The target is a universal stress protein from Burkholderiales.

Target sequence: MYKKILVPTDGTPLSEDVFAAAIDLARAIPGCQILGLSVIVPIHFSPFDGMSPATVQEHEKHLDSHAQKYVGMLKAVADTAGVPCEVLVTKSPSPSSEIVRVAKDYGCDLIFMASHGRKGLNRLFLGSETQKVLAQSTVPVLVHK

Starting minibinder sequence: SLEELIKEAKELLKEAAKKISEDSSLIVQMNNPEGQSVILKGYKDIKKNEILLEEIRVEKKIQ

Computed backbone of the complex, before any changes:
Amino acid sequence: MYKKILVPTDGTPLSEDVFAAAIDLARAIPGCQILGLSVIVPIHFSPFDGMSPATVQEHEKHLDSHAQKYVGMLKAVADTAGVPCEVLVTKSPSPSSEIVRVAKDYGCDLIFMASHGRKGLNRLFLGSETQKVLAQSTVPVLVHK
Amino acid sequence: SLEELIKEAKELLKEAAKKISEDSSLIVQMNNPEGQSVILKGYKDIKKNEILLEEIRVEKKIQ
Repeated sequence: MYKKILVPTDGTPLSEDVFAAAIDLARAIPGCQILGLSVIVPIHFSPFDGMSPATVQEHEKHLDSHAQKYVGMLKAVADTAGVPCEVLVTKSPSPSSEIVRVAKDYGCDLIFMASHGRKGLNRLFLGSETQKVLAQSTVPVLVHK
Repeated sequence: SLEELIKEAKELLKEAAKKISEDSSLIVQMNNPEGQSVILKGYKDIKKNEILLEEIRVEKKIQ
């Protein structure tokens, strides 16, 4: 029986369906909780981008603000459903590796994630980060697309 | 056992799909201590309110 489900989010509409599905799954399992995770990928700027240090800092604040909003949305839905939920925002150049690391370090026993599908794609196309999580994970992975 | 792993993966797929409100593809991957991996691919059809199991794949993983 699952005790802690890791739910990574990138804030897309597909992630919102994953929130509801993940919360309903956790609610059906006695004592199950959710850990919401948003991974910020650092942005590389060069002198050719014309960006000042202040502009870079402002952009990073927007990324952090969006990540906090995304996990907060999951937290709000989980709270309404009566499912225990914690949220975490981290930075990593590799979201897939970070997802696997957080699952291990925080004692998650299931990863419930959305695949990044592009509009107009056929039924199932896995994004590269989702494929990397599937290849690296030692715990069960459920992918919602 | 592999049979038990497949059964558990199927149950997870069904449970996760119950409340899905849009046509969706689902993948479940599970491992057992023997190093086997099961991958199920399914599709939730909202209009028919059905889960279609499209693929079962079994692999050996070295951990």

Every structure and every effect on binding described here comes from computation, not from an experiment.

## Round 1: Positions 12 and 19

Might the Leu12→Lys/Lys19→Arg variant bind the target more poorly than the starting design, our first reference?

Result: Yes, far poorer binding is expected.

In the reference, binder Leu12 reaches from the first helix into a hydrophobic patch of target Tyr2, Leu25, Leu110 and Leu142, while binder Lys19 rests against target Asp24. The variant cannot be placed reliably. Burying a charge in that patch is a likely cause, though neither substitution is tested alone.

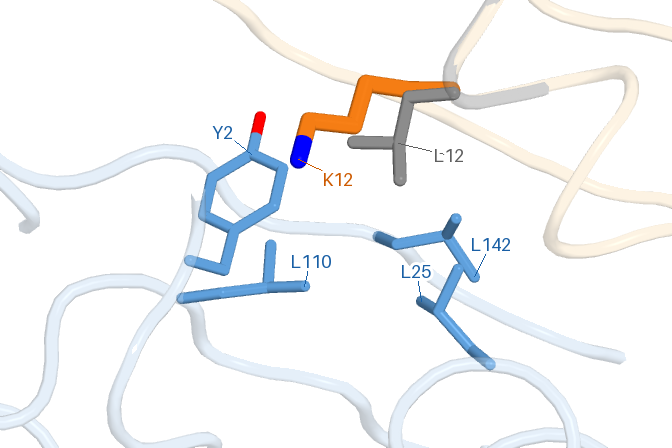
Leu12→Lys overlaid on the reference pose, with the old side chain gray, the new one orange, and target Tyr2, Leu25, Leu110 and Leu142 blue. Throughout, dashed lines are the polar contacts of just the one model drawn; the text follows the consensus of the predictions, so the two can differ.

## Round 2: Positions 24 and 63

Does the Ser24→Thr/Gln63→His variant retain less affinity than the reference?

Result: No, it is predicted to retain about the same.

On the binder's first strand, Ser24 only grazes target His144 and Lys145, and threonine settles against Lys145. Binder position 63, at the chain's end, makes no lasting contact either way. Neither substitution is kept.

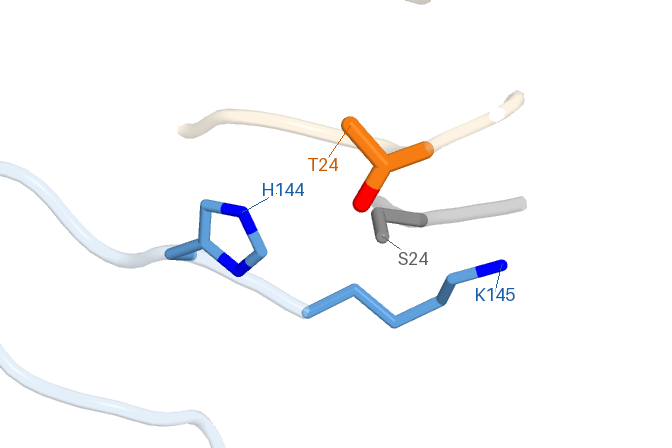
Ser24→Thr beside target His144 and Lys145.

## Round 3: Positions 12 and 27

With Leu12→Ile/Ile27→Phe, is binding tightened or loosened?

Result: Loosened greatly, according to the prediction.

Binder Ile27 normally pairs its backbone with target Val143 and touches both that residue and Leu126. The variant has no convincing bound arrangement. Both replacements are hydrophobic, so shape may be the problem: isoleucine branches closer to the backbone than leucine, and phenylalanine adds a bulky ring.

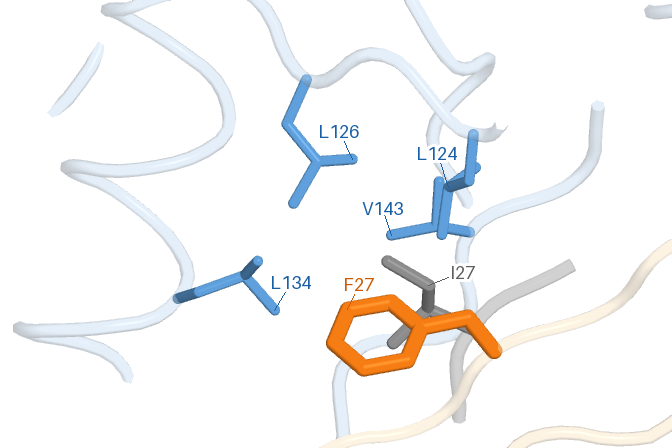
Ile27→Phe among target Leu124, Leu126, Leu134 and Val143.

## Round 4: Positions 24 and 54

What happens to affinity when Ser24→Ala/Glu54→Leu is introduced?

Result: Predicted affinity falls.

Glu54, on the binder's third strand, forms a salt bridge with target Arg123 that leucine cannot make. That seems a greater loss than the glancing contact of binder Ser24, but the variant's placement is too uncertain to confirm it.

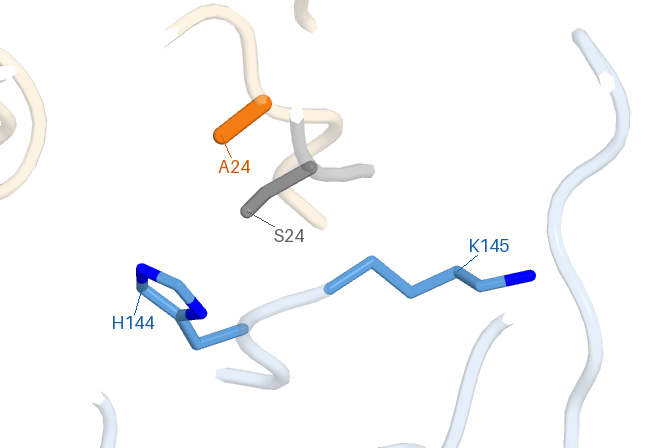
Ser24→Ala with target His144 and Lys145.

## Round 5: Position 24

True or false: Ser24→Ala alone would outperform the reference.

Result: False, the two are predicted to roughly tie.

Alanine brushes target His144 and Lys145 much as serine does. This points to Glu54→Leu as the likely source of the previous round's decline. The starting design remains the reference.

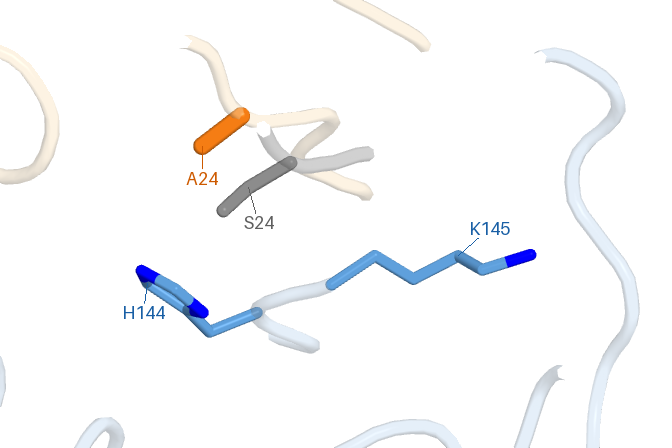
Ser24→Ala next to target His144 and Lys145.

## Round 6: Positions 8 and 28

Which tag fits Glu8→Tyr/Val28→Ser: better, worse or tie?

Result: Worse, by a wide computed margin.

Glu8 on the binder's helix hardly reaches target Tyr2, whereas Val28 on its first strand lies against target Leu142. No dependable complex emerges for the variant. Serine is more polar than valine and less inclined to form a strand, which could matter, although the new tyrosine may share the blame.

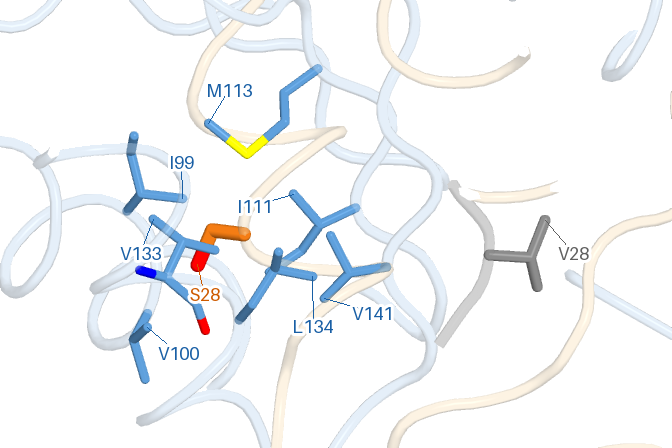
Val28→Ser overlaid on the reference pose, with target residues including Met113, Val133, Leu134 and Val141.

## Round 7: Positions 16 and 54

Might Ala16→Glu/Glu54→Asp be expected to weaken binding?

Result: Yes, much weaker binding is predicted.

The binder's small Ala16 faces target Leu142 from the helix. Glutamate would bring bulk and charge to that nonpolar spot, while the shorter aspartate might not reach target Arg123. Both explanations are inferences, since the variant's position on the target is unresolved.

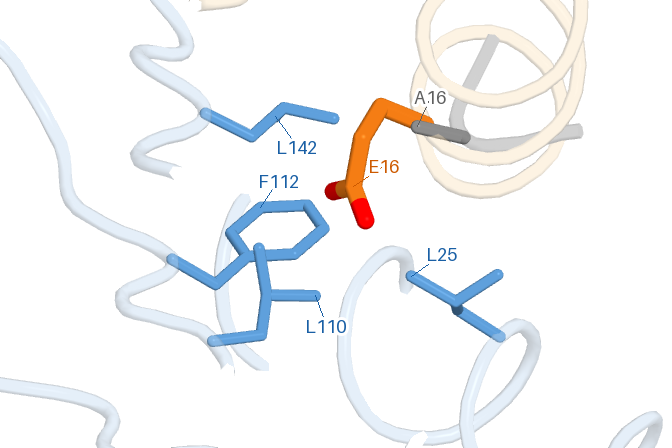
Ala16→Glu overlaid on the reference pose, near target Leu25, Leu110, Phe112 and Leu142.

## Round 8: Position 15

Does the Glu15→Leu variant retain less affinity than the reference?

Result: No, it is predicted to hold more.

Binder Glu15 lies against target Leu25 and Ala28, neither of which can complement its charge. Leucine keeps the Leu25 contact and reaches target Ile29, probably a better match for this greasy surface. Elsewhere, binder Asn31 gains a hydrogen bond to the backbone of target Ser137, while binder Leu12 and Val28 lose touch with target Leu142. This variant becomes the reference.

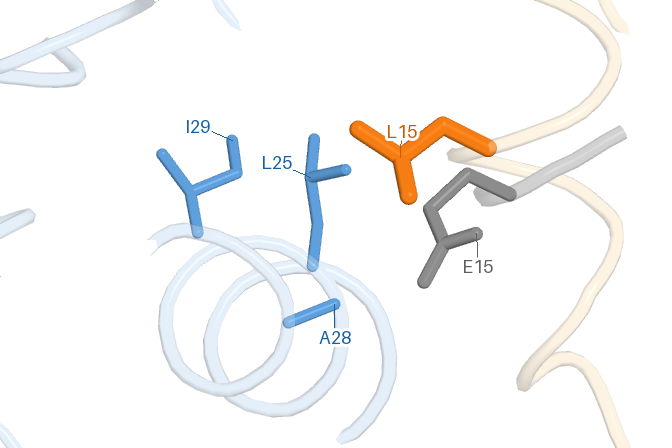
Glu15→Leu beside target Leu25, Ala28 and Ile29.

## Round 9: Positions 19 and 61

With Lys19→Asn/Lys61→Met, does binding tighten or loosen?

Result: Seemingly neither, as modelled.

Binder position 19 trades contact with target Asp24 for Ala28. In the binder's tail, Lys61 hydrogen-bonds to the backbone of target Leu134 and Ser137, and methionine gives this up. Either those bonds add little, or gains such as binder Leu26 meeting target Leu142 offset them. The reference stands.

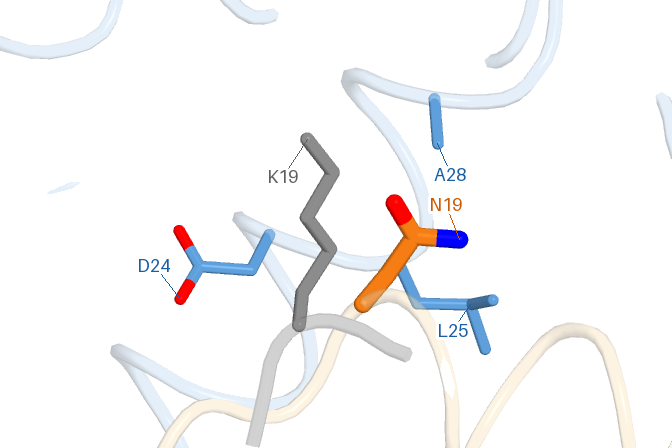
Lys19→Asn near target Asp24, Leu25 and Ala28.

## Round 10: Positions 12 and 54

How does affinity respond to Leu12→Asp/Glu54→Asp?

Result: Computed affinity falls sharply.

In the current reference, binder Glu54 has no persistent target contact, while binder Leu12 still sits against target Tyr2 and Leu110. A charge in that hydrophobic patch is therefore the stronger suspect, though there is no trustworthy model of the new contacts.

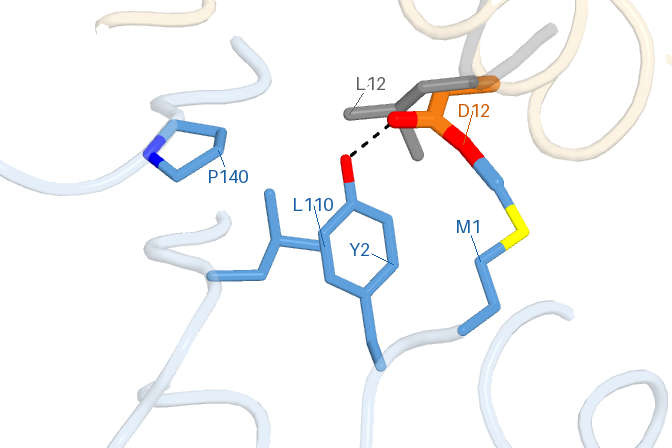
Leu12→Asp with target Met1, Tyr2, Leu110 and Pro140.

## Round 11: Position 31

True or false: Asn31→Glu would bind better than the reference.

Result: False, the prediction is about level.

Asn31, on the binder's first strand, hydrogen-bonds to the backbone of target Ser137. Glutamate merely skims target Ser137 and Thr138, and binder Gln29 loses its bond to the backbone of target Leu134. The contacts do not explain why these losses cost so little. Asn31 stays.

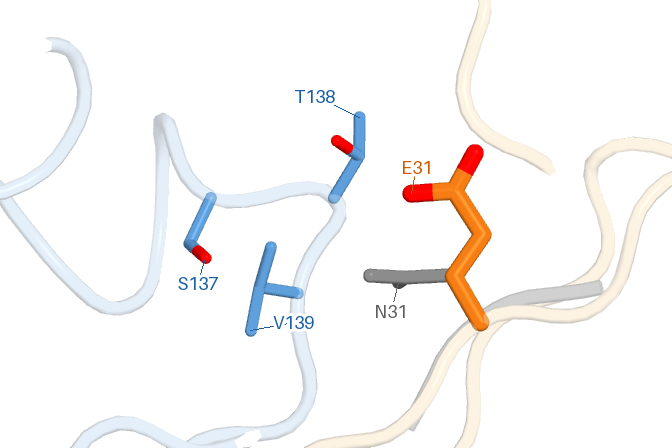
Asn31→Glu beside target Ser137, Thr138 and Val139.

## Round 12: Positions 15 and 26

Better, worse or tie: where does Leu15→Val/Leu26→Ile land?

Result: Worse, with a large predicted loss.

Binder Leu15 contacts target Leu25 and Ile29, and binder Leu26 leans on target His144. The variant finds no well-defined fit. Valine is shorter than leucine and less comfortable in a helix, while isoleucine reshapes the strand's surface, so either could be responsible.

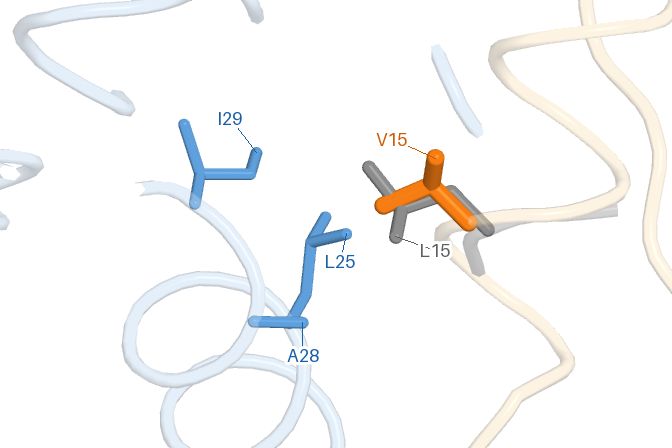
Leu15→Val near target Leu25, Ala28 and Ile29.

## Round 13: Positions 12 and 61

Might the Leu12→Ala/Lys61→Asp variant bind more poorly?

Result: Yes, it is expected to bind far more poorly.

Alanine lacks the reach of binder Leu12 toward target Tyr2 and Leu110, and aspartate cannot donate the hydrogen bonds of binder Lys61. The new contacts are uncertain. Losing Lys61 is tolerated in round 9, which suggests trouble at position 12, but a negative charge at 61 could also hurt.

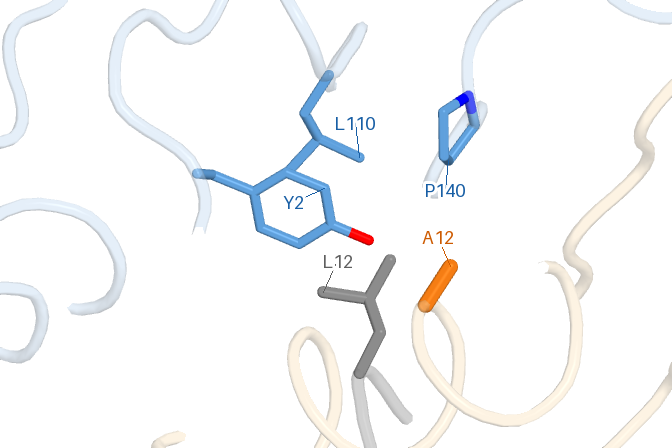
Leu12→Ala with target Tyr2, Leu110 and Pro140.

## Round 14: Positions 25 and 27

Does Ser25→Glu/Ile27→Leu leave the binder with less affinity than the reference?

Result: No, its modelled affinity is higher.

Both positions lie on the binder's first strand. Ser25 pairs its backbone with target Lys145; glutamate instead forms a salt bridge with target Arg123, contacts Leu124, and hydrogen-bonds to the backbone of Asn122 and Leu124. Binder Leu27 preserves the backbone pairing with target Val143 while shifting its packing from target Leu124 and Leu126 to Leu134.

Charge complementarity, a better hydrophobic fit or both may explain the gain. The pair is carried into the new reference.

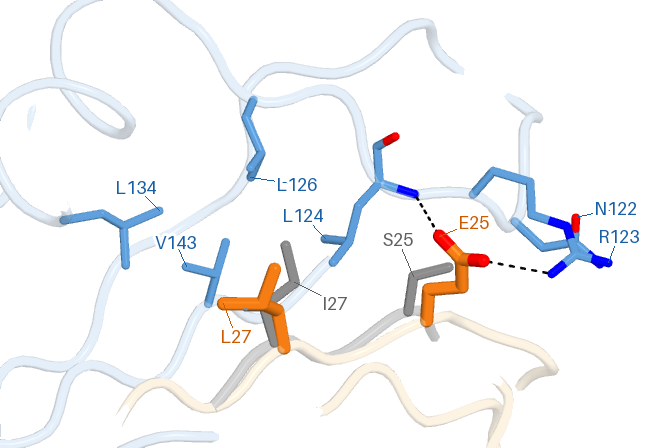
Ser25→Glu/Ile27→Leu among target Asn122, Arg123, Leu124, Leu126, Leu134 and Val143.

## Round 15: Positions 12 and 15

With Leu12→Glu/Leu15→Phe, is binding tightened or loosened?

Result: Loosened considerably, going by the model.

Binder Glu12 hydrogen-bonds to target Tyr2 but loses leucine's contact with Leu110. Binder Phe15 keeps target Leu25 and Ile29 and exchanges Ala28 for Met1, while binder Ala16 parts from target Leu142. The helix seems to sit differently, with the new contacts failing to repay the lost packing.

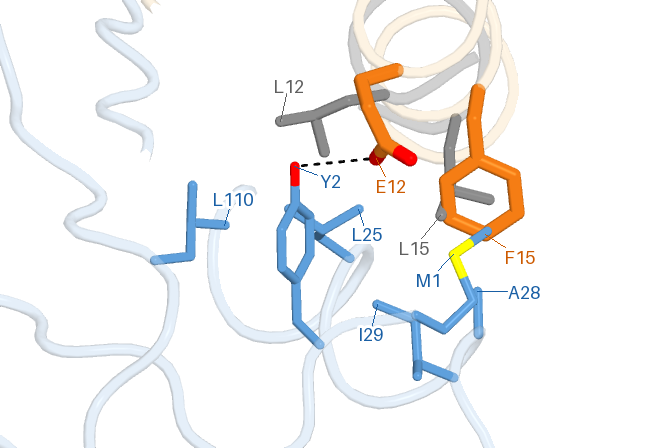
Leu12→Glu/Leu15→Phe with target Met1, Tyr2, Leu25, Ala28, Ile29 and Leu110.

## Round 16: Positions 19 and 20

What happens to affinity when the binder takes on Lys19→Ala/Ile20→Ala?

Result: Predicted affinity rises.

Binder position 19 moves from target Asp24 to the nonpolar Leu25. In the adjoining binder loop, Ala20 gives up isoleucine's contact with target His144, and binder Ser24 now nestles against that histidine and hydrogen-bonds to it. Smaller side chains may let this corner settle more snugly, even though binder Glu25 loses its bond to target Leu124. Both substitutions join the reference.

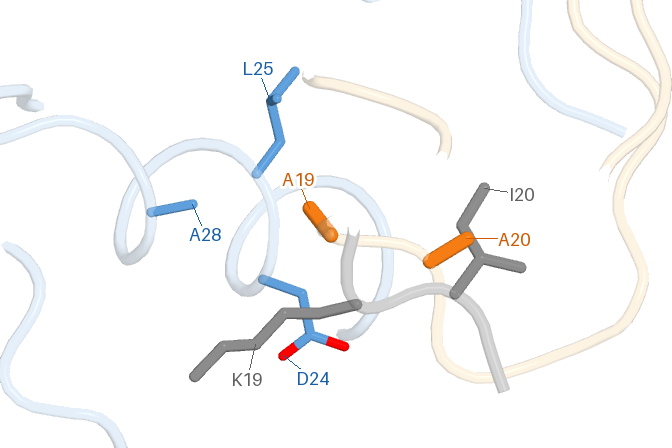
Lys19→Ala/Ile20→Ala, with the old binder overlaid on the new pose, near target Asp24, Leu25 and Ala28.

## Round 17: Position 24

True or false: Ser24→Leu would outperform the reference.

Result: False, it is predicted to underperform.

Leucine still touches target His144 but cannot make serine's hydrogen bond. Binder Ala16 and Ala19 also lose their respective contacts with target Leu142 and Leu25. Since alanine and threonine are tolerated here in the starting design, the cost may reflect leucine's bulk, or a bond that matters only in the newer arrangement. Ser24 stays.

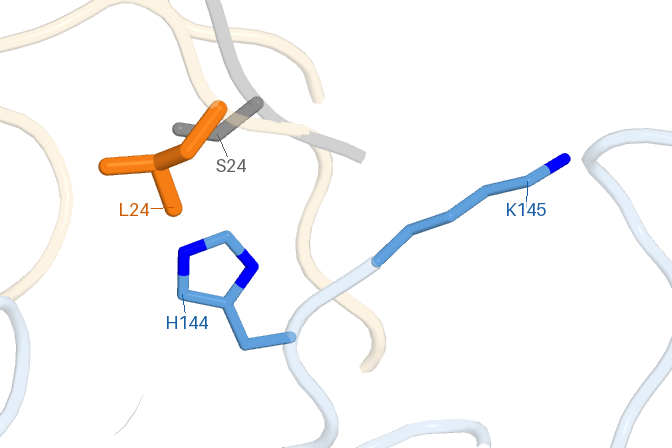
Ser24→Leu beside target His144 and Lys145.

## What this target wants

The best design comes from round 16 and carries Glu15→Leu/Lys19→Ala/Ile20→Ala/Ser25→Glu/Ile27→Leu. Its interface is modelled with confidence, and it is predicted to bind far better than the starting design.

Final sequence: SLEELIKEAKELLKLAAKAASEDSELLVQMNNPEGQSVILKGYKDIKKNEILLEEIRVEKKIQ

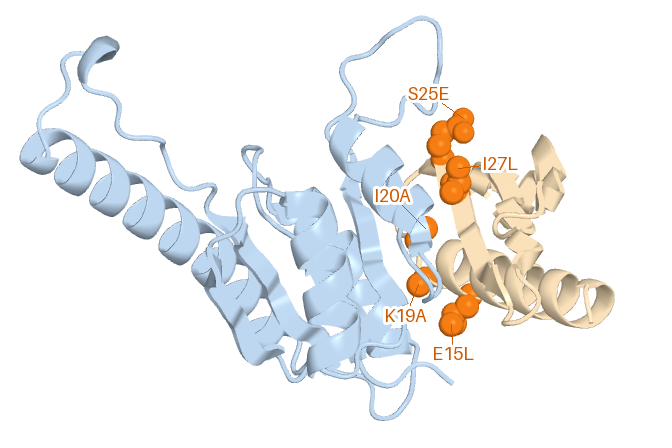
The final complex, with the target pale blue, the binder pale orange and the side chains that differ from the start as orange spheres.

The predictions favor a binder helix with a closely fitted, nonpolar face. Binder Leu12 covers target Tyr2 and Leu110, and binder Leu15 covers target Leu25 and Ile29. Small alanines at binder positions 16 and 19 meet target Leu142 and Leu25, with the gain at 19 seen together with alanine at 20.

They also favor a binder strand whose positions 25, 27 and 29 pair backbone to backbone with target Lys145, Val143 and Val141, as in the final model. Hydrophobic side chains line this pairing: binder Leu26 against target His144, binder Leu27 against target Leu124, Leu134 and Val143, and binder Met30 against target Pro140. Polar residues suit places where they have a partner, such as binder Ser24 by target His144 and binder Glu25 by target Arg123. The hydrogen bonds from binder Asn31 and Lys61 appear more negotiable.

The predictions disfavor every tested variant that replaces binder Leu12, as well as those with charge at 16, valine or phenylalanine at 15, isoleucine at 26, phenylalanine at 27 or serine at 28. All of these come in paired substitutions, so individual blame is uncertain. The evidence is more direct against leucine at 24 and, in the starting design, leucine at 54. Hydrophobicity alone does not seem to be enough for this target: the side chain's size and shape also need to fit.